Side-chain replacements in an antibody Fv directed at a Crinkler effector N-terminal domain

The target is a Crinkler effector protein N-terminal domain-containing protein from Rhizophagus irregularis, a fungus that forms arbuscular mycorrhiza with plant roots. The sequence used may be one domain of the full protein.

Target sequence: MLGCFVVGKDKVFIIETDRIKTISQLRNSIKVYKKNVFKTFDANQITLWKVDIPVMKKLKINTDTNIAQNFGAVKLKEDFDTIEEYFGTNPTAKHIHVIVYLLLPDTTVSKSK

The binder is an antibody Fv, a paired heavy and light variable domain. The prefixes H: and L: mark its chains, and residues without a prefix in the text belong to the target. Numbering runs sequentially along each chain.

Starting design, heavy then light chain: VH: EVQLVESGGGLIQPGGSLRLSCVVSGFSNFLSAFSWIRQAPGKGLEWVSVIKGGDYTHYADSVKGRFTISRDSSQNTLYLQMNSLRAEDTAVYYCARLSKIRPAWGQGTLVTVSS VL: DIQMTQSPSPLSASVGDRVTITCQASQDIEYELNWYQQKPGKAPKLLIHDAFHLQAGVPSRFSGSGSGTDFTFTISSLQPEDIATYYCQQSYSDSSTFGGGTKVEIK

Modelled complex:
């Protein structure tokens, strides 16, 4: 099970990983689980970061937070990599494991479709 | 443990062709990204090509149109087809997994392009 | 493609010295810069990924910092076994370009 947190929201949610093998499948599962938040975005506009921090640390995470520096976050870029490769088989309970960012449709970043 | 073993290097004349092979073991995710990196004698590392997913490939400008990366998942083998070879293609060629979590490099195979 | 400019090249230092190598990207690559060590006749070895994350088994005298376009690699106290060529490499794009390398030698 992976604890997930969308930056700009207030709740941590859980994604079950029994049937999710790849980063691409994880991204799609997050999109389906939070469909009201993501309904206007492609899966590629959802950026995922690996972390391992207690759930209460979500209070320190906003759109201006440098999570790579502050929490050792690592971007999950390789869609075909496995979840087990990044998180192992027993992720820490009551932790955030995935931080989720949205790329807005009008962003100037070249990775938007 | 991920292990990569290159083969197929050798001496070839300019304009010739070679196919390099890289056998992957200890790893079952065949859609993962794998790269070729080369190093000319006494020079630095130069990225050559990547393959990932079903059909995604990308090439350095210096080899585009001459080199083709491919893989055969039934054989756990990556290939680099090198055509229209030039003296500046002389290098040790590494296959590598440039992963952040489980990186792996082969020991390299030498390609020498000389008259 | 993203150009990676590495300095100094070469670098001479004494055992016990603090060694610093810099790497500059031609565009913002966030934290997606990695550091490799290569000893003669060997394949490169990943030491640091994403600017400051040490690979397992890498001694704590190795460290990295930086973001955006400017990155630093540090050996806090140079040991004889650290004589090697060091490369930065960006993983921001699919064209995983390397810096020109820094050969570290004992003077």
């Amino acid at each position: 099970m992976l604890g997930c947190f969308v930056v700009g929201k207030d709740k941590v949610f859980i994604i079950e990983t029994d049937r999710i093998k790849t980063i691409s499948q994880l991204r799609n599962s997050i999109k389906v689980y939070k469909k009201n938040v993501f309904k206007t975005f492609d899966a590629n506009q959802i950026t995922l970061w690996k972390v391992d921090i207690p759930v209460m640390k979500k209070l320190k995470i906003n759109t201006d937070t440098n999570i790579a520096q502050n929490f050792g976050a690592v971007k999950l870029k390789e869609d075909f990599d496995t979840i087990e490769e990044y998180f192992g088989t027993n992720p820490t309970a009551k932790h955030i494991h995935v931080i989720v960012y949205l790329l807005l449709p009008d962003t100037t970043v070249s990775k938007s479709k | 443990e991920v292990q990569l073993v290159e083969s197929g290097g050798g001496l070839i004349q300019p304009g010739g062709s070679l196919r390099l092979s890289c056998v992957v073991s200890g790893f079952s995710n065949f859609l993962s990204a794998f790269s070729w990196i080369r190093q000319a004698p006494g020079k630095g590392l130069e990225w050559v090509s990547v393959i990932k997913g079903g059909d995604y490939t990308h090439y350095a400008d210096s080899v585009k149109g001459r080199f083709t990366i491919s893989r055969d998942s039934s054989q756990n083998t990556l290939y680099l087809q090198m055509n229209s070879l030039r003296a500046e293609d002389t290098a040790v060629y590494y296959c590598a997994r440039l992963s952040k979590i489980r990186p792996a490099w082969g020991q390299g195979t030498l390609v020498t392009v000389s008259s | 493609d993203i150009q990676m400019t590495q300095s100094p090249s070469p670098l001479s230092a004494s055992v016990g010295d603090r060694v610093t190598i810099t790497c500059q990207a031609s565009q913002d690559i966030e934290y997606e810069l990695n550091w490799y060590q290569q000893k003669p006749g060997k394949a490169p070895k990943l030491l640091i990924h994403d600017a400051f994350h040490l690979q397992a088994g890498v001694p704590s005298r190795f460290s990295g910092s930086g973001s955006g376009t400017d990155f630093t690699f540090t050996i806090s106290s140079l040991q004889p076994e650290d004589i090697a060529t060091y490369y930065c490499q960006q993983s921001y794009s699919d064209s995983s370009t390397f810096g020109g390398g820094t050969k570290v030698e004992i003077k």

Every structure and every effect described here is computed by a structure prediction model, and none has been confirmed by experiment.

The site is mixed in character. Its acidic part comprises Glu78, Asp81 and Glu85, with Phe80 and Tyr86 close by. In the starting model the heavy chain covers this part: H:Lys52 pairs with Glu78, H:Arg97 with Asp81 and Glu85, H:Leu31 packs against Phe80, and H:Ile101 against Glu85 and Tyr86. The light chain covers a basic and nonpolar part: L:Glu30 and L:Glu32 pair with Lys75 and Lys77, L:Tyr31 reaches Asn66 and Ala68, and L:His53 rests on Gly72 and Val74. Each step below alters the best design so far, called the parent.

The first step tests H:L31V/L:S91N, in CDR-H1 and CDR-L3, and is predicted to be strongly deleterious. In the parent, H:Leu31 packs against Phe80, while L:Ser91 hydrogen-bonds to Lys77 through its own backbone. The variant is not placed reliably on the target, so its contacts cannot be read. Valine is smaller than leucine and may fill the space by Phe80 less well, but the pair is not separated. The parent stays.

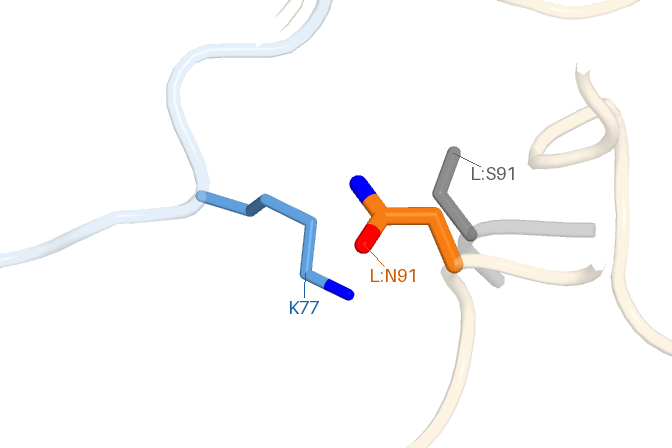
L:S91N beside target Lys77, with the old side chain gray, the new one orange and the target residue blue. Here and below, any dashes link polar atoms that lie close in one sampled model; the text follows the consensus of the predictions, so the two can differ.

H:R97F/L:Y31M/L:S91T is strongly disfavored by the calculation. H:Arg97, in CDR-H3, gives up its salt bridges with Asp81 and Glu85, since phenylalanine has no charge. L:Tyr31, in CDR-L1, bonds to Asn66 and packs on Ala68 in the parent; methionine cannot repeat that hydrogen bond. No trustworthy complex is predicted, and the shares of the three replacements stay unknown. The parent is unchanged.

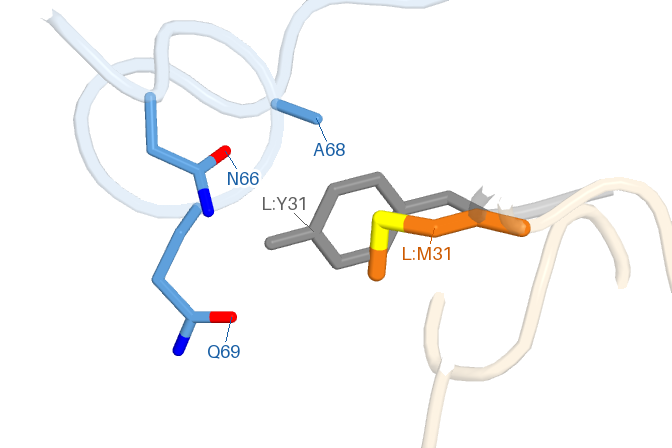
L:Y31M near target residues Asn66, Ala68 and Gln69.

L:Y31R, made alone, is also predicted to be strongly deleterious. It exchanges the tyrosine ring and hydroxyl, which serve Ala68 and Asn66, for a long, positively charged side chain. The model again finds no dependable placement. The likely reason is that this spot suits a neutral aromatic residue that can also hydrogen-bond. The parent is kept.

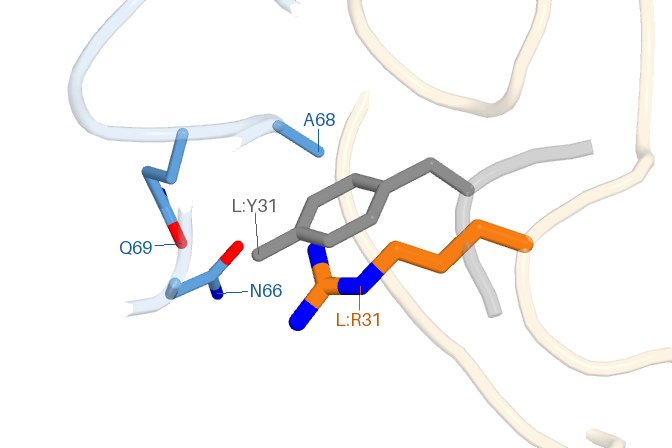
L:Y31R near target residues Asn66, Ala68 and Gln69.

The next step, L:H49M/L:D50I/L:H53W, alters the framework position before CDR-L2 and two positions within that loop; the calculation disfavors it strongly. In the parent, L:His49 packs on Val74, L:Asp50 only grazes it, and L:His53 lies against Gly72 and Val74. The variant's pose is too uncertain to show what replaces these contacts. Tryptophan's bulk may be hard to fit at L:53, though the step does not isolate it. The parent stands.

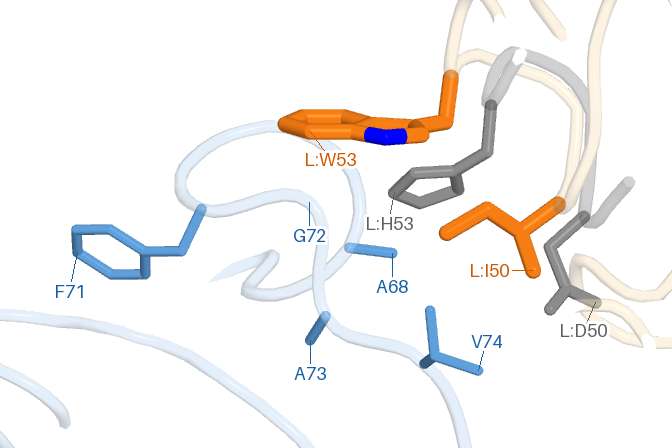
L:H53W and L:D50I near target residues Ala68, Phe71, Gly72, Ala73 and Val74.

H:G54Y/H:I101F is predicted to be beneficial, and both replacements are carried forward. H:Gly54, in CDR-H2, has no lasting contact with the target; H:Tyr54 packs against Phe80. In CDR-H3, H:Phe101 keeps the packing of H:Ile101 on Glu85 and Tyr86. The gain plausibly comes from added aromatic surface, although the two are not tested apart. It comes despite the loss of the L:Ser91 backbone hydrogen bond to Lys77 and the approach of L:Asp94 to the like-charged Glu78.

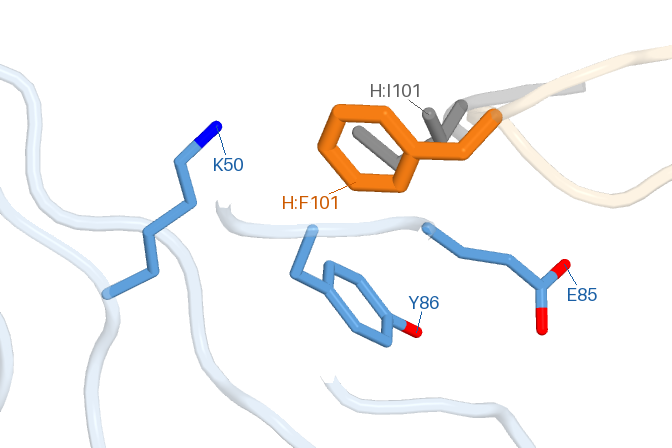
H:I101F near target residues Lys50, Glu85 and Tyr86.

Against this new parent, H:F27R/H:R97H/L:H53Y is predicted to be deleterious. H:Phe27, in CDR-H1, packs on Glu85, and its arginine replacement forms a salt bridge with Glu84 instead. H:His97 retains only a hydrogen bond to Glu85 where H:Arg97 has a salt bridge. L:Tyr53 bonds to the backbones of Ala68 and Gly72 but no longer packs on Val74. Weaker charge pairing at H:97 may contribute, but three changes are mixed here. The parent remains.

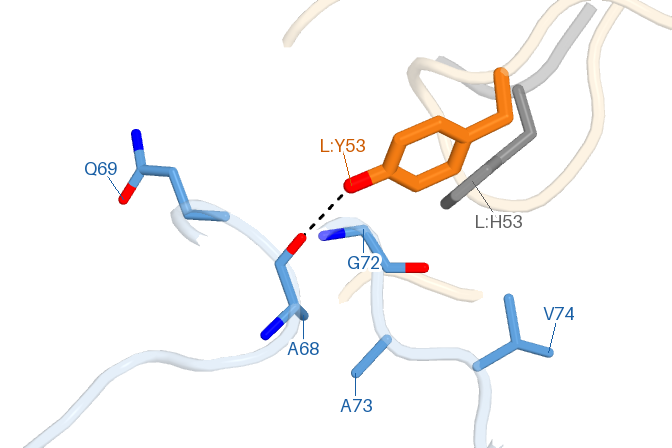
L:H53Y near target residues Ala68, Gln69, Gly72, Ala73 and Val74.

H:Y54F/H:S99A/H:F101W is strongly disfavored by the calculation. The parent's H:Tyr54 packs on Phe80, H:Ser99 lightly meets Asp81, and H:Phe101 packs on Glu85 and Tyr86. No reliable pose is predicted for the variant, so the contacts do not show which replacement is responsible. The larger tryptophan at H:101 is one possible cause. None of the three is kept.

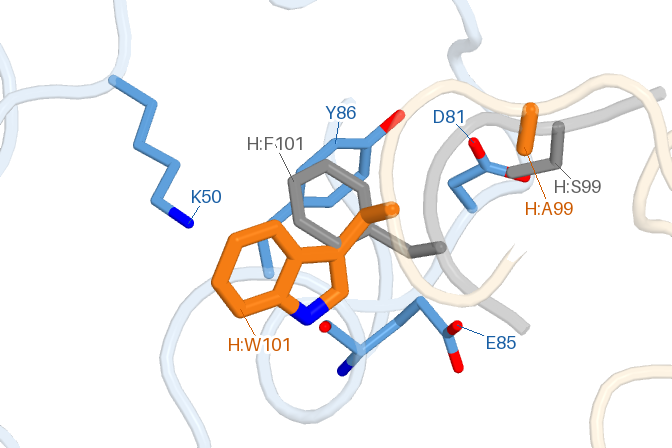
H:F101W and H:S99A near target residues Lys50, Asp81, Glu85 and Tyr86.

H:Y54M, a single replacement in CDR-H2, is predicted to be deleterious. H:Tyr54 packs against Phe80, whereas H:Met54 makes no lasting contact with the target. Because nothing else changes, the effect belongs to this position, and the likely reason is that a flat aromatic ring suits Phe80 better than a flexible methionine. H:Tyr54 stays in the parent.

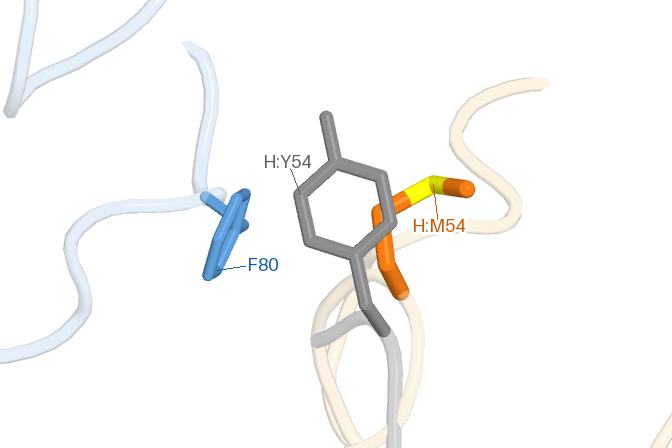
H:Y54M near target residue Phe80.

H:K52N/L:E30R is predicted to be strongly deleterious. H:Lys52 forms a salt bridge with Glu78, and L:Glu30 forms one with Lys75. Asparagine removes the first charge, and arginine reverses the second, setting positive against positive. This loss of charge matching is the probable cause, but the absence of a confident complex prevents any division between the two. The parent is retained.

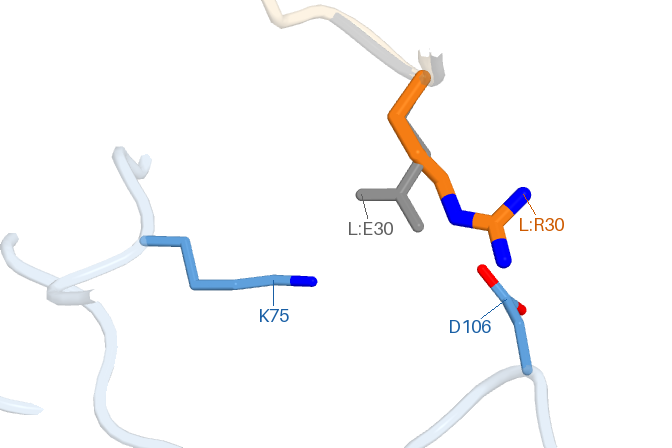
L:E30R laid onto the earlier design's pose, near target residues Lys75 and Asp106.

L:Q55K, at the end of CDR-L2, is predicted to be beneficial and joins the parent. Neither glutamine nor lysine makes a steady contact with the target here. Elsewhere in the model, H:Ser99 gains a hydrogen bond to Glu85, H:Arg102 packs on Glu85, and L:Asp50 packs on Val74, while H:Phe27 leaves Glu85. These shifts do not show how L:Lys55 helps, so the benefit remains unexplained.

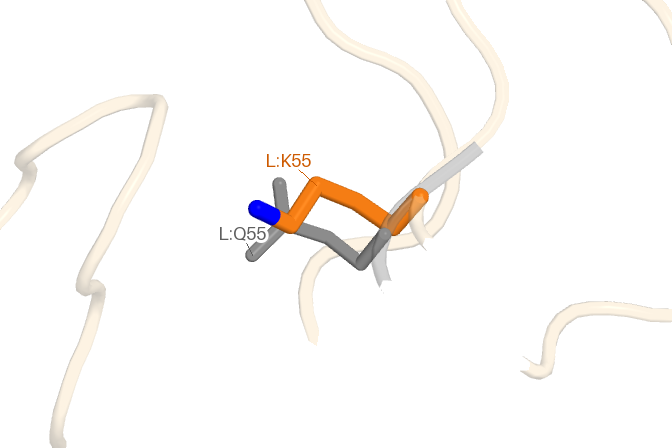
L:Q55K, with no target residue close enough to be drawn.

H:S99R, in CDR-H3, is disfavored by the calculation. H:Ser99 hydrogen-bonds to Glu85; H:Arg99 instead packs on Glu78 and forms a salt bridge with Asp81. Neighbors shift too: H:Arg102 loses its packing on Glu85, while H:Phe27 and H:Phe101 gain packing there and H:Lys100 meets Val74. An extra ion pair is therefore not enough, perhaps because the larger side chain disturbs a well-placed loop. The parent keeps serine.

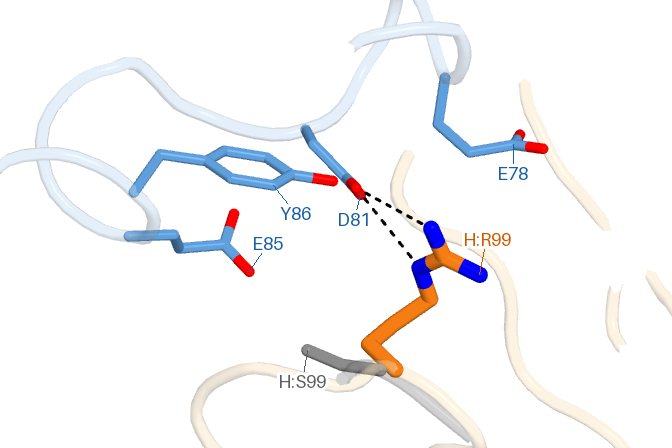
H:S99R near target residues Glu78, Asp81, Glu85 and Tyr86.

H:R102Y/L:H53Q/L:Y92D is predicted to be strongly deleterious. H:Tyr102 still packs on Glu85 but loses the backbone hydrogen bond made by H:Arg102. L:Gln53 bonds to the backbones of Gly72 and Ala73, yet gives up Val74. L:Asp92, in CDR-L3, keeps its backbone bond to Lys77 and adds a salt bridge. So many contacts survive that they do not account for the size of the loss. The parent is unchanged.

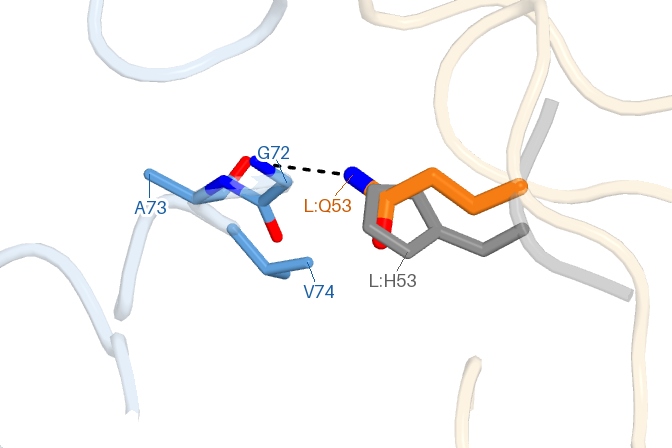
L:H53Q near target residues Gly72, Ala73 and Val74.

H:S28D/L:A51T/L:S96K is predicted to be beneficial, and all three are carried forward. H:Asp28 just reaches Lys21, and L:Thr51 has no steady contact with the target, as was true of alanine. L:Lys96, in CDR-L3, forms a new salt bridge with Glu78, where L:Asp94 sits as an unfavorable like charge. That pairing is the most visible candidate for the gain, but it is not isolated from the other two.

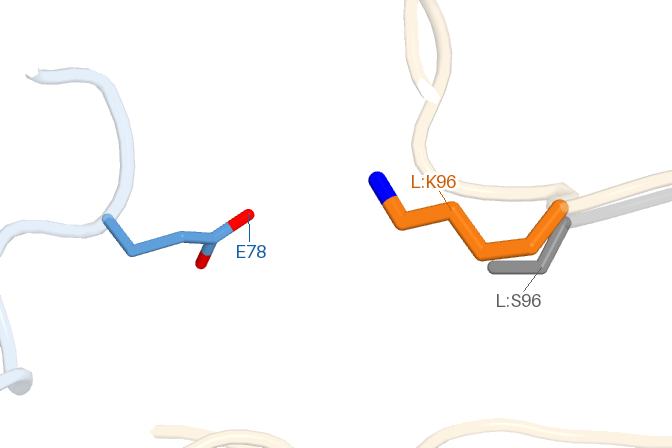
L:S96K near target residue Glu78.

L:H53Y now stands alone and is predicted to be deleterious. L:His53 hydrogen-bonds to the backbone of Gly72 and packs on Gly72 and Val74. L:Tyr53 bonds to the backbone of Ala68 instead, keeps Gly72 and loses Val74; H:Phe101 also loses its packing on Glu85. The larger tyrosine probably sits less well in this small space. Histidine remains in the parent.

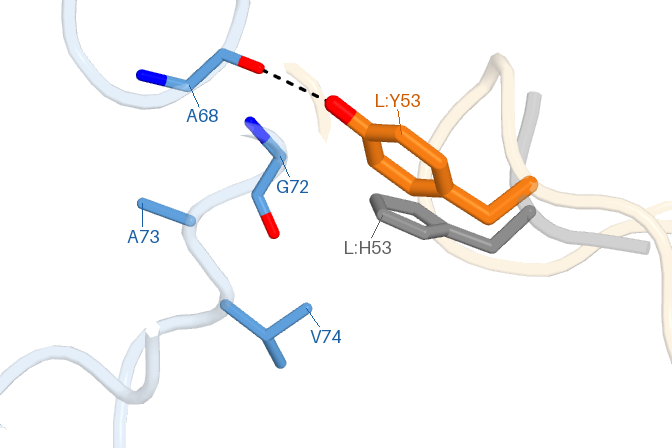
L:H53Y near target residues Ala68, Gly72, Ala73 and Val74.

H:A33I/L:E30L/L:D94E is strongly disfavored by the calculation. H:Ile33 makes only slight contact with Glu78 and Asp81, and L:Glu94 stays close to Glu78 with the same unfavorable charge as L:Asp94. The clearest change is at L:30, where leucine cannot form the salt bridge with Lys75. That loss likely matters, though its share is not separated. The parent stays.

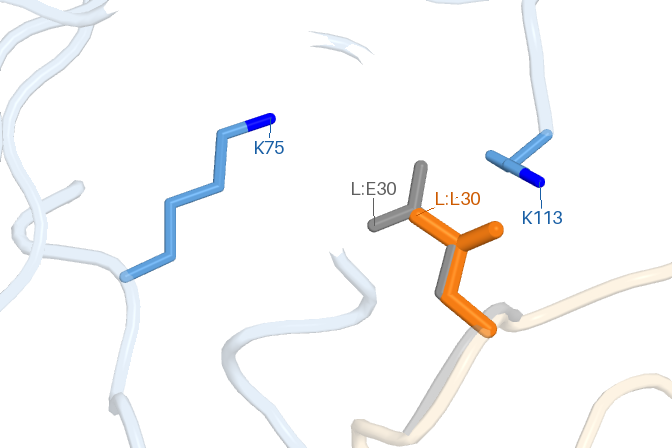
L:E30L near target residues Lys75 and Lys113.

H:A33Q/L:Y31R is predicted to be deleterious. H:Gln33 gains a hydrogen bond to Glu78, and H:Asp28 now pairs with Lys21. Against this, L:Tyr31 gives up hydrogen bonds to Asn66 and Gln69 and packing on Ala68, and L:Arg31 has only marginal contact with all three. The loss of the tyrosine contacts plausibly outweighs the gains, in line with the earlier single replacement. The parent is retained.

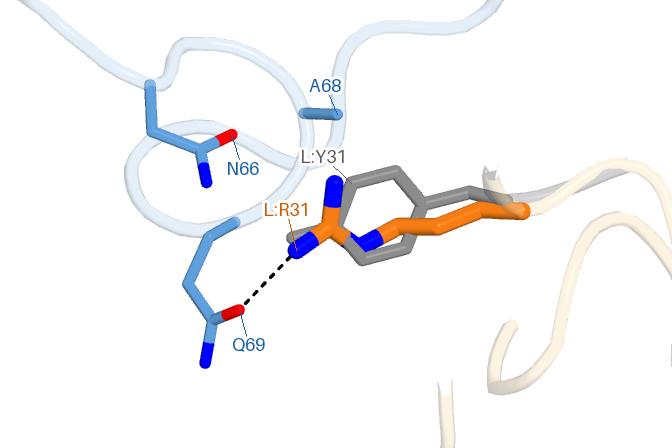
L:Y31R near target residues Asn66, Ala68 and Gln69.

H:D28Q/H:R97S/L:E30W is disfavored by the calculation. H:Gln28 bonds to Lys21, Thr82 and Glu84, and L:Trp30 packs on Trp49, Ala68, Ser112 and Lys113. Yet H:Ser97 has no steady contact, so the salt bridges to Asp81 and Glu85 disappear, as does the one from L:Glu30 to Lys75. The new contacts apparently do not repay the lost charge pairs. The parent is unchanged.

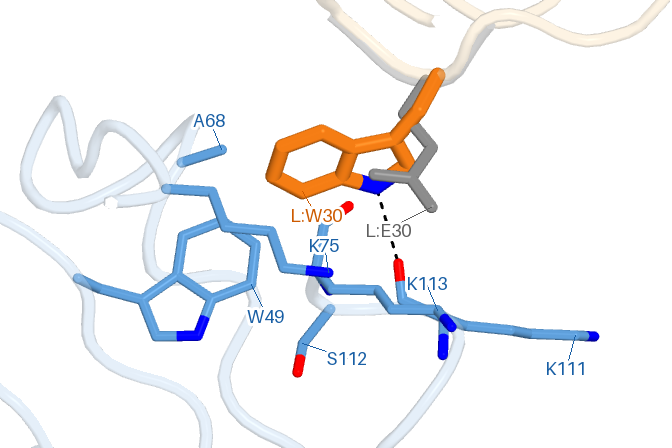
L:E30W near target residues Trp49, Ala68, Lys75, Lys111, Ser112 and Lys113.

H:R102K, in CDR-H3, is predicted to be neutral. H:Lys102 still packs on Glu85, although the backbone hydrogen bond seen with arginine is absent. Both side chains are long and positively charged, which may be why the exchange matters so little. With no gain, the parent keeps arginine.

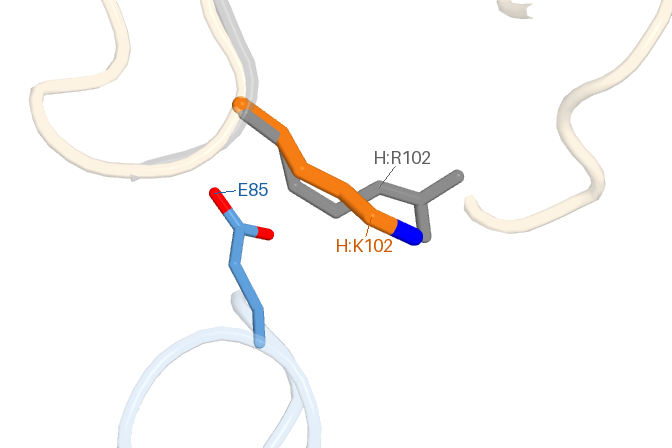
H:R102K near target residue Glu85.

The overall best design is therefore the parent carrying H:S28D/H:G54Y/H:I101F/L:A51T/L:Q55K/L:S96K. It is predicted to be far better than the starting design, with a confidently modeled interface.

Final design, heavy then light chain: VH: EVQLVESGGGLIQPGGSLRLSCVVSGFDNFLSAFSWIRQAPGKGLEWVSVIKGYDYTHYADSVKGRFTISRDSSQNTLYLQMNSLRAEDTAVYYCARLSKFRPAWGQGTLVTVSS VL: DIQMTQSPSPLSASVGDRVTITCQASQDIEYELNWYQQKPGKAPKLLIHDTFHLKAGVPSRFSGSGSGTDFTFTISSLQPEDIATYYCQQSYSDSKTFGGGTKVEIK

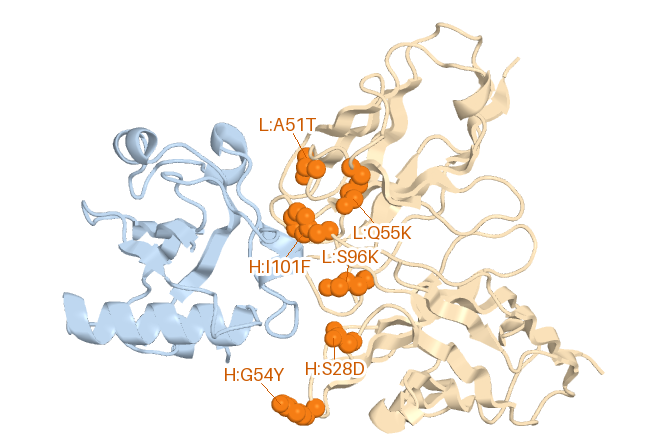
The whole final complex, with the target pale blue, the binder pale orange and the side chains that differ from the start as orange spheres.

Taken together, the predictions favor a binder whose charges mirror those of the target. Toward Glu78, Asp81 and Glu85 they favor positive side chains: lysine at H:52, arginine at H:97, arginine or lysine at H:102, and probably lysine at L:96. Every step that removes H:Arg97 does worse, though always alongside other changes. Toward Lys75 they favor glutamate at L:30; arginine, leucine and tryptophan there all belong to disfavored combinations. L:Glu32, which pairs with Lys77, is never varied.

Between these charges, the predictions favor close-fitting side chains. Tyrosine at H:54 suits Phe80 better than methionine, and phenylalanine at H:101 belongs to a beneficial pair. Tyrosine at L:31 serves Asn66, Gln69 and Ala68, and arginine there fails even alone. Histidine at L:53 suits Gly72 and Val74 better than tyrosine, and serine at H:99 is preferred to arginine. Lysine at L:55 helps for reasons the contacts do not reveal. What the predictions advise against is removing or reversing a matched charge, placing bulk at L:53 or H:99, and assuming that a new contact will pay for an established one.